Interviewer: The target is a 2Fe-2S ferredoxin from Cytophagales.

Target sequence: MPQIVIENLFNLRINSTSVHRKVIEIIHENGIDWMHACGKKGRCTTCKIILKSGEENLSPPSKPELDFLKQGRLRAGERLACQAELSSGEIVVRVGKFNKFPHIQYSE

Starting minibinder sequence: DDYYYYEYNYFHDITFFDKNDNPIFIVTFLGPKYSREAEDFIREMREQFRDVISYYTVIIERIN

All structures and binding outcomes here are computed predictions, not measurements.

What happens when the binder's isoleucine 26 goes to tyrosine and phenylalanine 29 to methionine?

Designer: Predicted binding is unchanged, so the starting design remains the current lead. Both positions lie on the binder's second strand. Tyr26 keeps the backbone hydrogen bond and packing with target Phe98, while Met29 rests against target Ala37 and Cys44 as phenylalanine does. A flexible nonpolar side chain seems an adequate substitute there.

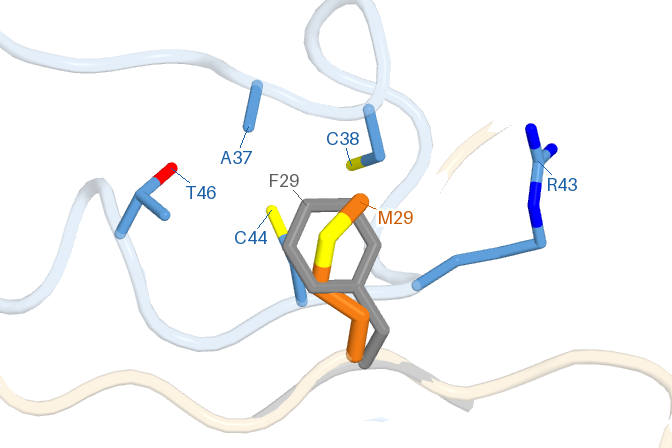
Binder phenylalanine 29 to methionine, with the old side chain gray, the new one orange, and target residues including Ala37 and Cys44 blue. Dashes in these pictures mark polar contacts in a single prediction; only those that persist from model to model count as bonds in the text.

Interviewer: What about tyrosine 3 to glutamate with phenylalanine 49 to serine?

Designer: This leaves predicted binding about the same. Binder loop position 3 has no stable target contact either way. Ser49 gives up the ring's packing against target Phe101, Pro102 and His103 and only grazes Pro102. Binder Phe29 gains contact with target Thr46, which may compensate.

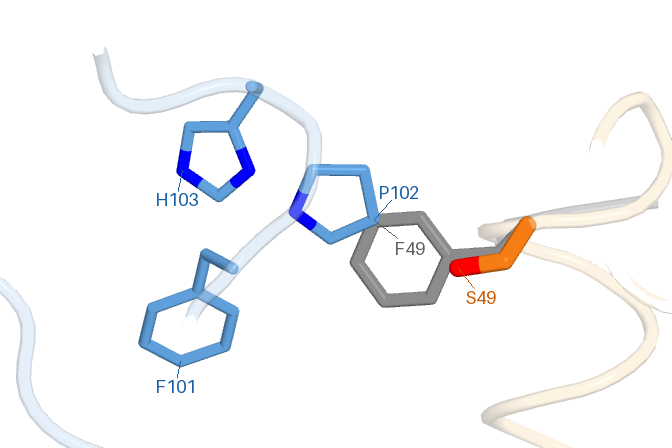
Binder phenylalanine 49 to serine, beside target Phe101, Pro102 and His103.

Interviewer: And tyrosine 8 to glutamate with glutamate 37 to phenylalanine?

Designer: Predicted binding holds steady. Target Arg43 loses both its packing with binder Tyr8, in a loop, and its salt bridge with Glu37, on the binder's helix. The new Phe37 still touches target Cys38. Those side-chain contacts with Arg43 appear dispensable.

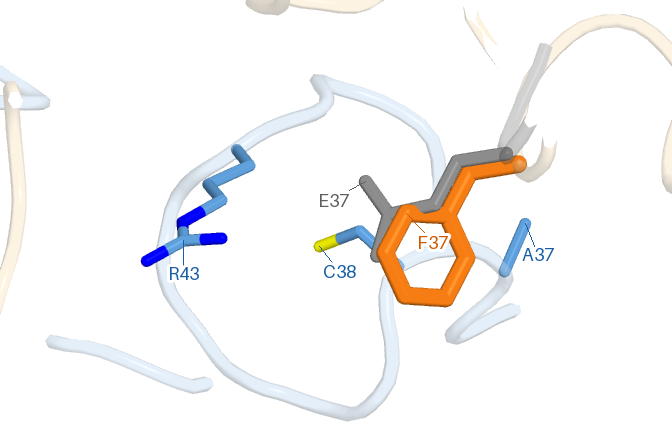
Binder glutamate 37 to phenylalanine, near target Ala37, Cys38 and Arg43.

Interviewer: How does phenylalanine 29 to tyrosine fare with glutamate 61 to tryptophan?

Designer: Predicted binding is reduced. Binder Tyr29 leaves target Ala37 and Cys44 for Arg43, and binder Glu37 loses contact with target Cys38. On the binder's third strand, Trp61 replaces a salt bridge to target Arg73 with a glancing touch. The hydroxyl may suit the largely nonpolar patch poorly, but either mutation could be responsible.

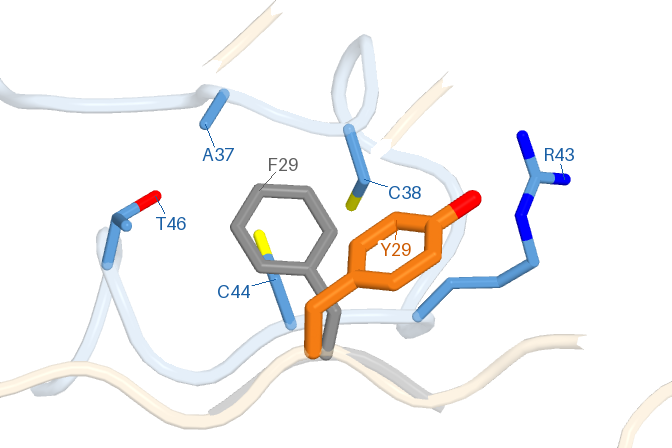
Binder phenylalanine 29 to tyrosine, with target Ala37, Arg43 and Cys44.

Interviewer: What comes of tyrosine 8 to methionine and glutamate 37 to aspartate?

Designer: There is no real change in predicted binding. Binder Met8 only brushes target Arg43. Asp37 keeps its charge but is shorter, and no longer reaches target Cys38 or Arg43, while binder Phe29 picks up target Thr46. Again the salt bridge looks optional.

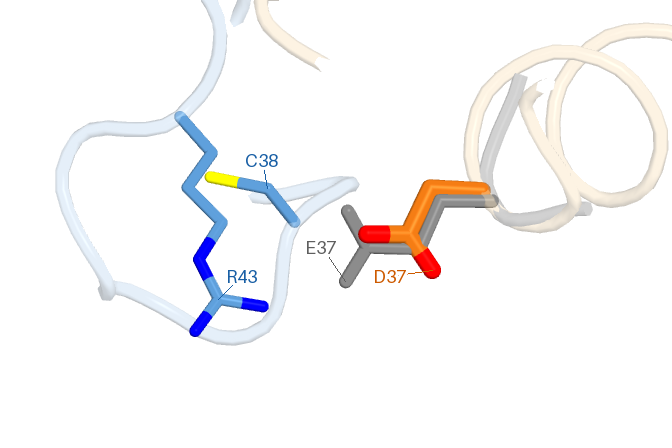
Binder glutamate 37 to aspartate, near target Cys38 and Arg43.

Interviewer: Suppose tyrosine 3 goes to histidine and glutamate 61 to asparagine?

Designer: Predicted binding is unchanged. Binder position 3 still has no lasting contact, and neutral Asn61 loses the salt bridge, hardly meeting target Arg73. This suggests that losing that bridge does not by itself explain the result of the mutant carrying Trp61.

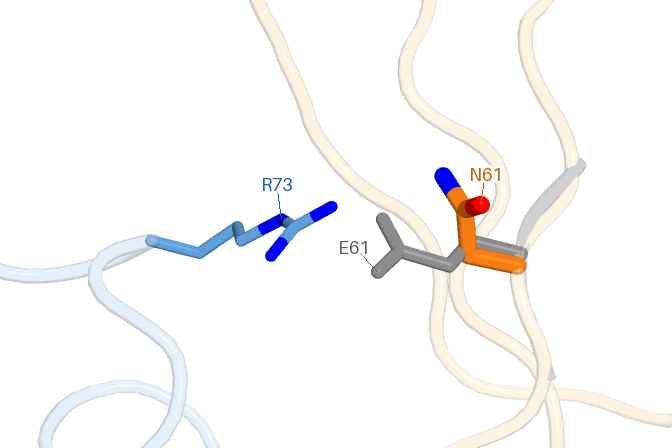
Binder glutamate 61 to asparagine, beside target Arg73.

Interviewer: What about tyrosine 8 to tryptophan with threonine 28 to arginine?

Designer: This mutant has reduced predicted binding. Binder Trp8 lies against target Arg43 as tyrosine does. Arg28, on the second strand, retains the hydrogen bonds to target Thr45, but loses packing with target Phe68 and brings a positive charge close to target Arg73. Repulsion is a plausible cause, though the two mutations are not separated.

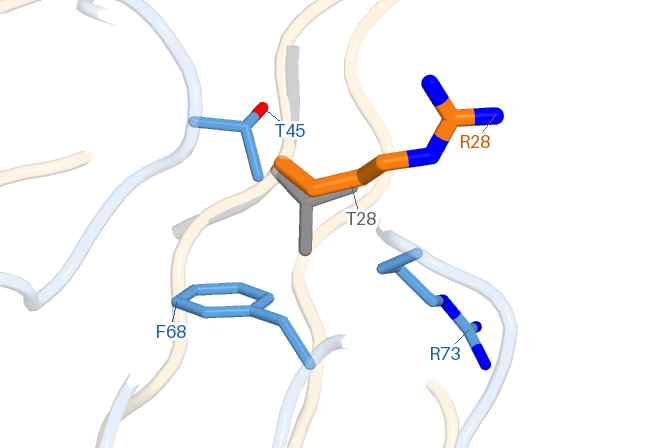
Binder threonine 28 to arginine, among target Thr45, Phe68 and Arg73.

Interviewer: And asparagine 22 to glutamate with phenylalanine 49 to tyrosine?

Designer: Predicted binding is improved, and this mutant becomes the current lead, carrying both mutations forward. Binder loop position 22 makes no stable contact before or after. Tyr49 still packs against target Pro102, gives up Phe101 and forms a hydrogen bond to His103. Binder Phe29 also gains target Thr46. A ring with a polar tip may suit this target loop, but Glu22 could contribute too.

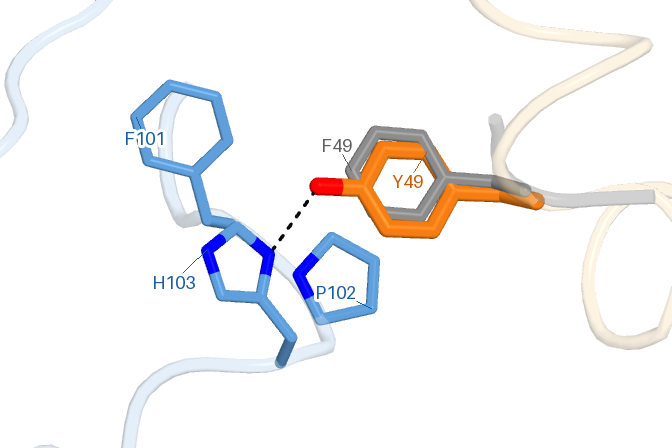
Binder phenylalanine 49 to tyrosine, beside target Phe101, Pro102 and His103.

Interviewer: What follows from phenylalanine 11 to tyrosine and phenylalanine 29 to tyrosine?

Designer: Predicted binding is greatly reduced against the current lead. Tyr11, on the binder's first strand, keeps target Phe68, Gln71 and Arg73 and adds a hydrogen bond to the backbone of Asp67. Binder Tyr29 bonds to the backbone of target Ala37 and gains Cys38, but loses Thr46. The contacts do not readily explain so large a drop. Perhaps the new bonds fail to repay the cost of stripping water from the hydroxyls.

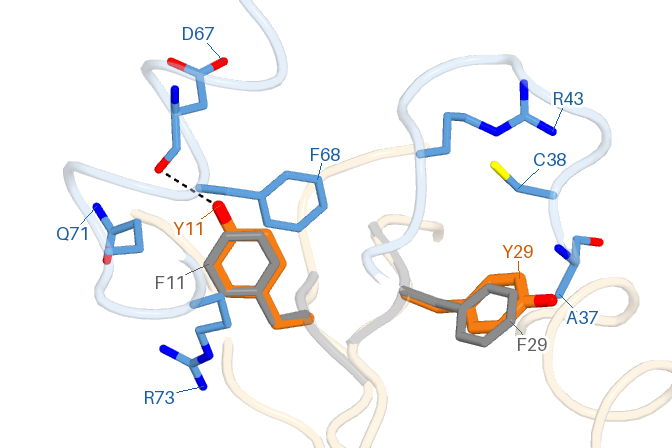
Binder phenylalanine 11 to tyrosine and phenylalanine 29 to tyrosine, with target Ala37, Cys38, Asp67, Phe68, Gln71 and Arg73.

Interviewer: How about isoleucine 26 to valine with tyrosine 49 to phenylalanine?

Designer: The pair reduces predicted binding. Binder Val26 preserves the backbone bond and packing with target Phe98. Phe49 trades the hydrogen bond to target His103 for contact with Phe101, and binder Phe29 loses target Thr46. The visible changes point toward position 49, without isolating it.

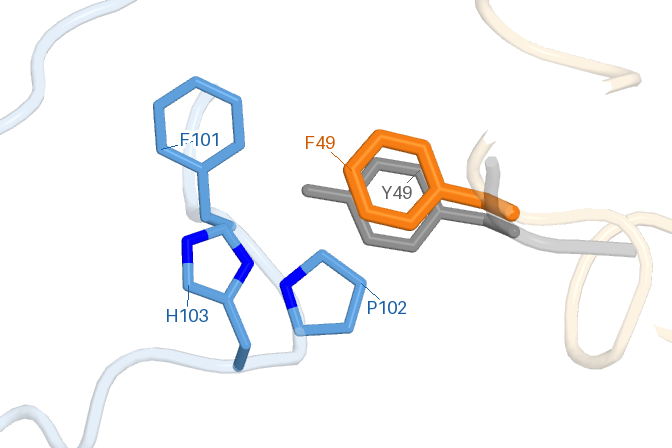
Binder tyrosine 49 to phenylalanine, near target Phe101, Pro102 and His103.

Interviewer: And if tyrosine 49 to phenylalanine comes with phenylalanine 25 to tyrosine?

Designer: Then predicted binding is sharply reduced. The same contacts with target His103 and Thr46 disappear, and Tyr25, on the binder's second strand, keeps target Met35 but loses Pro102. Since the drop exceeds that of the previous mutant, I infer that a hydroxyl is unwelcome at position 25, between these nonpolar partners.

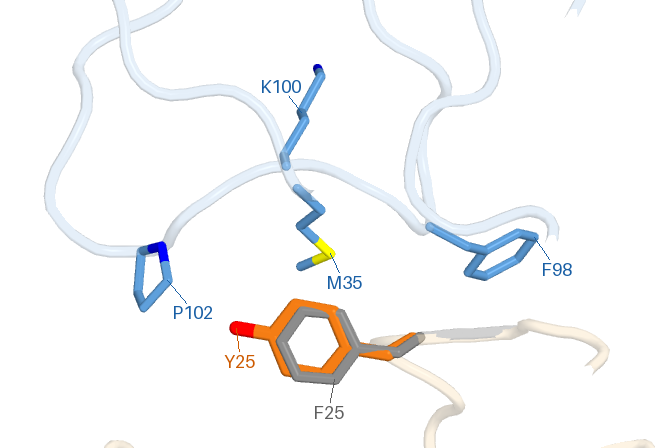
Binder phenylalanine 25 to tyrosine, among target Met35, Phe98, Lys100 and Pro102.

Interviewer: What do phenylalanine 11 to leucine and phenylalanine 16 to isoleucine do?

Designer: They improve predicted binding, and both join the current lead. On the binder's first strand, the smaller Leu11 keeps target Gln71 and Arg73 but releases Phe68, while position 16 has no steady contact in either form. Binder Leu30 shifts its packing from target Arg43 to Phe68, and binder Phe41 gains target Met35. The smaller side chains may let neighbouring nonpolar groups settle better, though neither mutation can take sole credit.

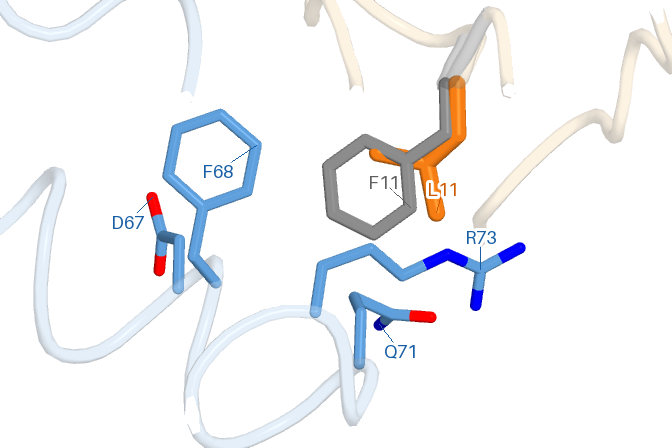
Binder phenylalanine 11 to leucine, beside target Phe68, Gln71 and Arg73.

Interviewer: What about aspartate 1 to lysine with tyrosine 49 to threonine?

Designer: Predicted binding is reduced. The binder's first residue makes no stable contact with either charge. Thr49 touches target Pro102 but loses the packing and hydrogen bond with His103. Shorter reach may matter, although serine is tolerated here in the starting design, so the effect may depend on context or involve Lys1.

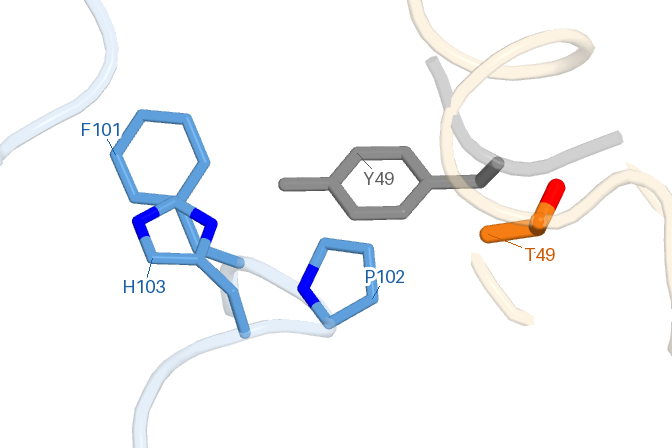
Binder tyrosine 49 to threonine, near target Pro102 and His103.

Interviewer: How does phenylalanine 25 to leucine fare with phenylalanine 29 to tyrosine?

Designer: It shows reduced predicted binding. Binder Leu25 keeps target Met35 and exchanges Pro102 for Asn99, while binder Val52 takes up Pro102. Tyr29 retains target Cys44 but loses Ala37 and Thr46, and binder Glu37 loses target Cys38. Every mutant with Tyr29 does worse, which suggests a poor fit, although each carries a second mutation.

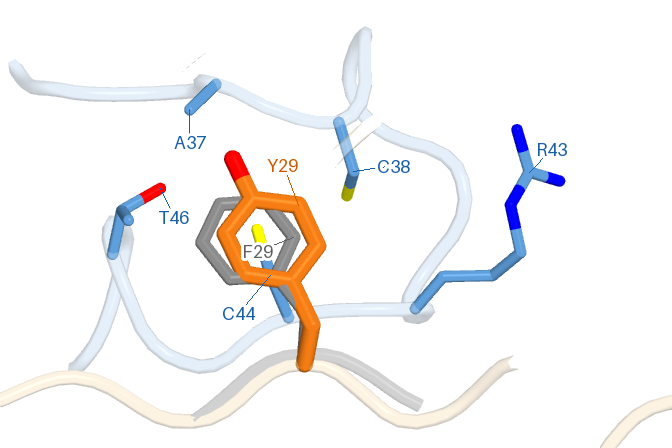
Binder phenylalanine 29 to tyrosine, with target Ala37, Cys44 and Thr46.

Interviewer: And tyrosine 8 to glutamine with phenylalanine 41 to valine?

Designer: Predicted binding is greatly reduced. Binder Gln8 lets go of target Arg43. On the helix, Val41 keeps target Ala37 but loses Met35 and Thr46. Binder Phe25 also loses target Pro102, and binder Phe29 loses target Ala37 and Thr46, although new contacts form with target Thr45, Asn99 and Phe101. Since position 8 tolerates other replacements, the likelier cause is removing a large ring that supports the nonpolar cluster.

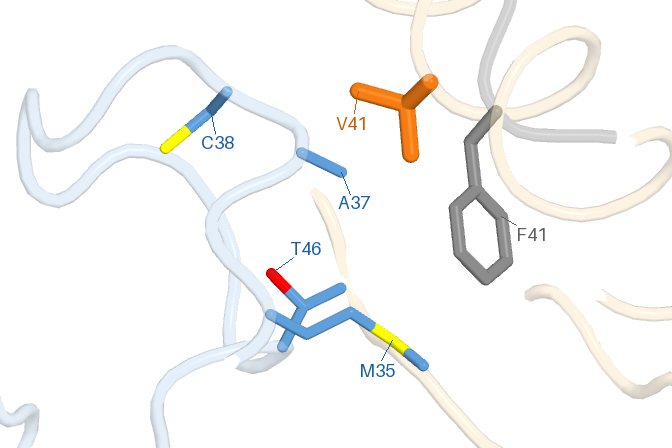
Binder phenylalanine 41 to valine, among target Met35, Ala37 and Thr46.

Interviewer: What happens with isoleucine 26 to valine and glutamate 61 to histidine?

Designer: Predicted binding stays level. Binder Val26 maintains its packing and backbone bond with target Phe98, and such a bond needs no particular side chain. His61 only skims target Arg73, so that salt bridge again seems expendable.

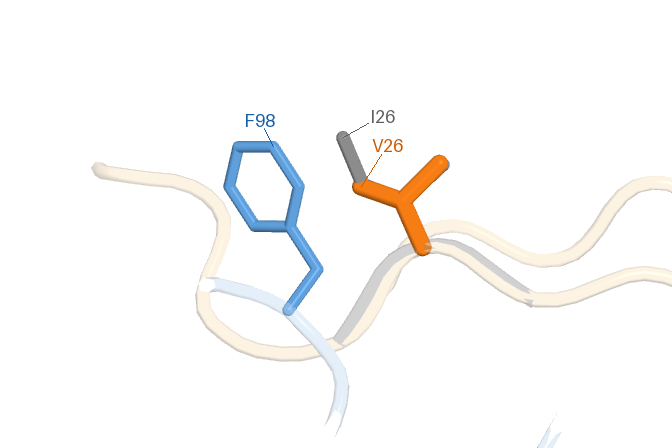
Binder isoleucine 26 to valine, beside target Phe98.

Interviewer: And aspartate 2 to asparagine with proline 23 to serine?

Designer: These loop mutations leave predicted binding unchanged. Binder position 2 has no lasting contact either way, and Ser23 lies against target Phe98 as proline does. The rigid ring appears unnecessary there.

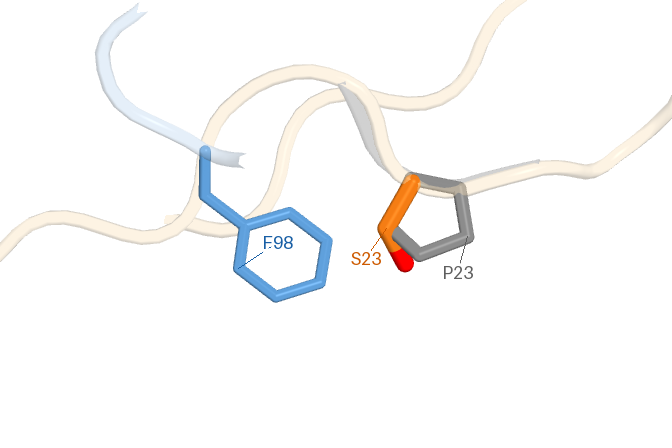
Binder proline 23 to serine, beside target Phe98.

Interviewer: What about asparagine 9 to glutamate with tyrosine 49 to phenylalanine?

Designer: Predicted binding is about the same. Position 9, on the binder's first strand, has no stable contact in either form, and binder Tyr8 loses target Arg43. Phe49 lacks the hydrogen bond but packs against target Phe101, Pro102 and His103. The earlier mutants that restore Phe49 lack this His103 packing, which might explain the difference. The hydrogen bond itself does not seem essential.

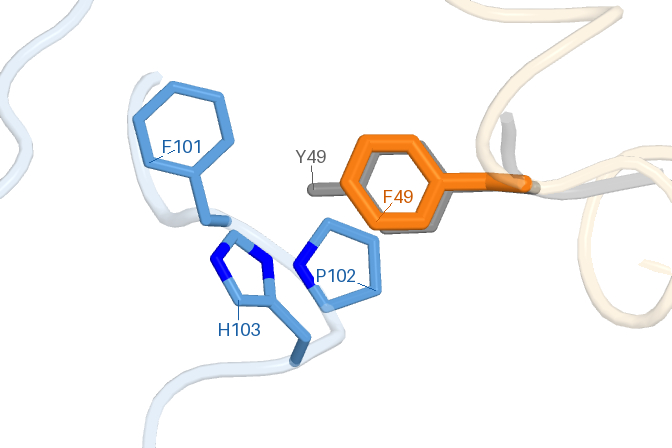
Binder tyrosine 49 to phenylalanine, with target Phe101, Pro102 and His103.

Interviewer: How do phenylalanine 41 to isoleucine and tyrosine 49 to glutamate fare?

Designer: Predicted binding is strongly reduced. Binder Ile41 touches target Ala37 and Cys38 but loses Met35 and Thr46, while Glu49 keeps target Pro102 and loses His103. Binder Phe29 also parts from target Thr46, and binder Glu37 from target Cys38. Both mutations may contribute, but as with valine, a smaller branched side chain seems unable to replace the ring at 41.

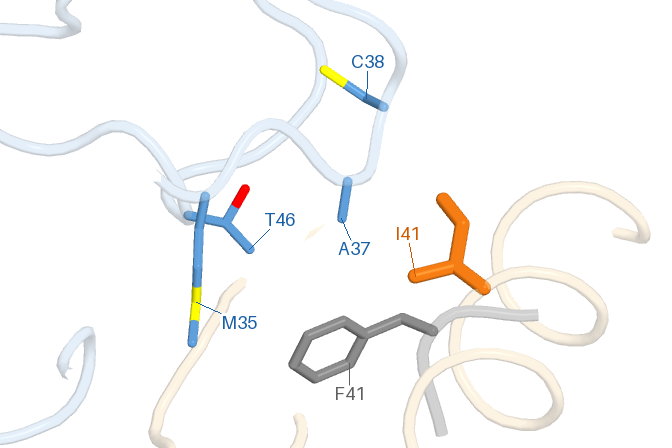
Binder phenylalanine 41 to isoleucine, among target Met35, Ala37, Cys38 and Thr46.

Interviewer: Which design is best overall?

Designer: The current lead, which combines phenylalanine 11 to leucine, phenylalanine 16 to isoleucine, asparagine 22 to glutamate and phenylalanine 49 to tyrosine. Its predicted binding is greatly improved over the start, and its interface is modelled with confidence.

Final sequence: DDYYYYEYNYLHDITIFDKNDEPIFIVTFLGPKYSREAEDFIREMREQYRDVISYYTVIIERIN

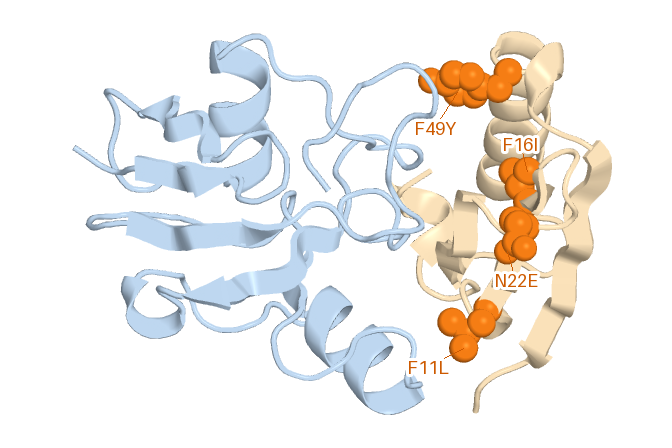
The whole final complex, with the target pale blue, the binder pale orange and side chains that differ from the start as orange spheres.

Interviewer: What does this target want from a binder?

Designer: The predictions favor a strand held by backbone hydrogen bonds, from binder positions 26, 28 and 30 to target Phe98, Thr45 and Arg43 respectively. Around it they favor nonpolar side chains: binder Phe25 against target Met35 and Pro102, binder Phe29 against target Ala37, Cys44 and Thr46, and binder Phe41 against target Met35, Ala37 and Thr46. Methionine also appears acceptable at 29.

Beside that cluster, they favor Leu11 together with Ile16, and an aromatic ring at binder position 49 reaching target Pro102 and His103, most consistently tyrosine accompanied by Glu22. Binder positions 8, 23 and 26 accept other side chains, and the salt bridge from either Glu37 or Glu61 can go with little predicted effect.

Because the mutations come in pairs, the cautions are inferences. The predictions argue against tyrosine at binder positions 25 and 29, a positive charge at 28 beside target Arg73, and a smaller branched side chain in place of the binder's Phe41.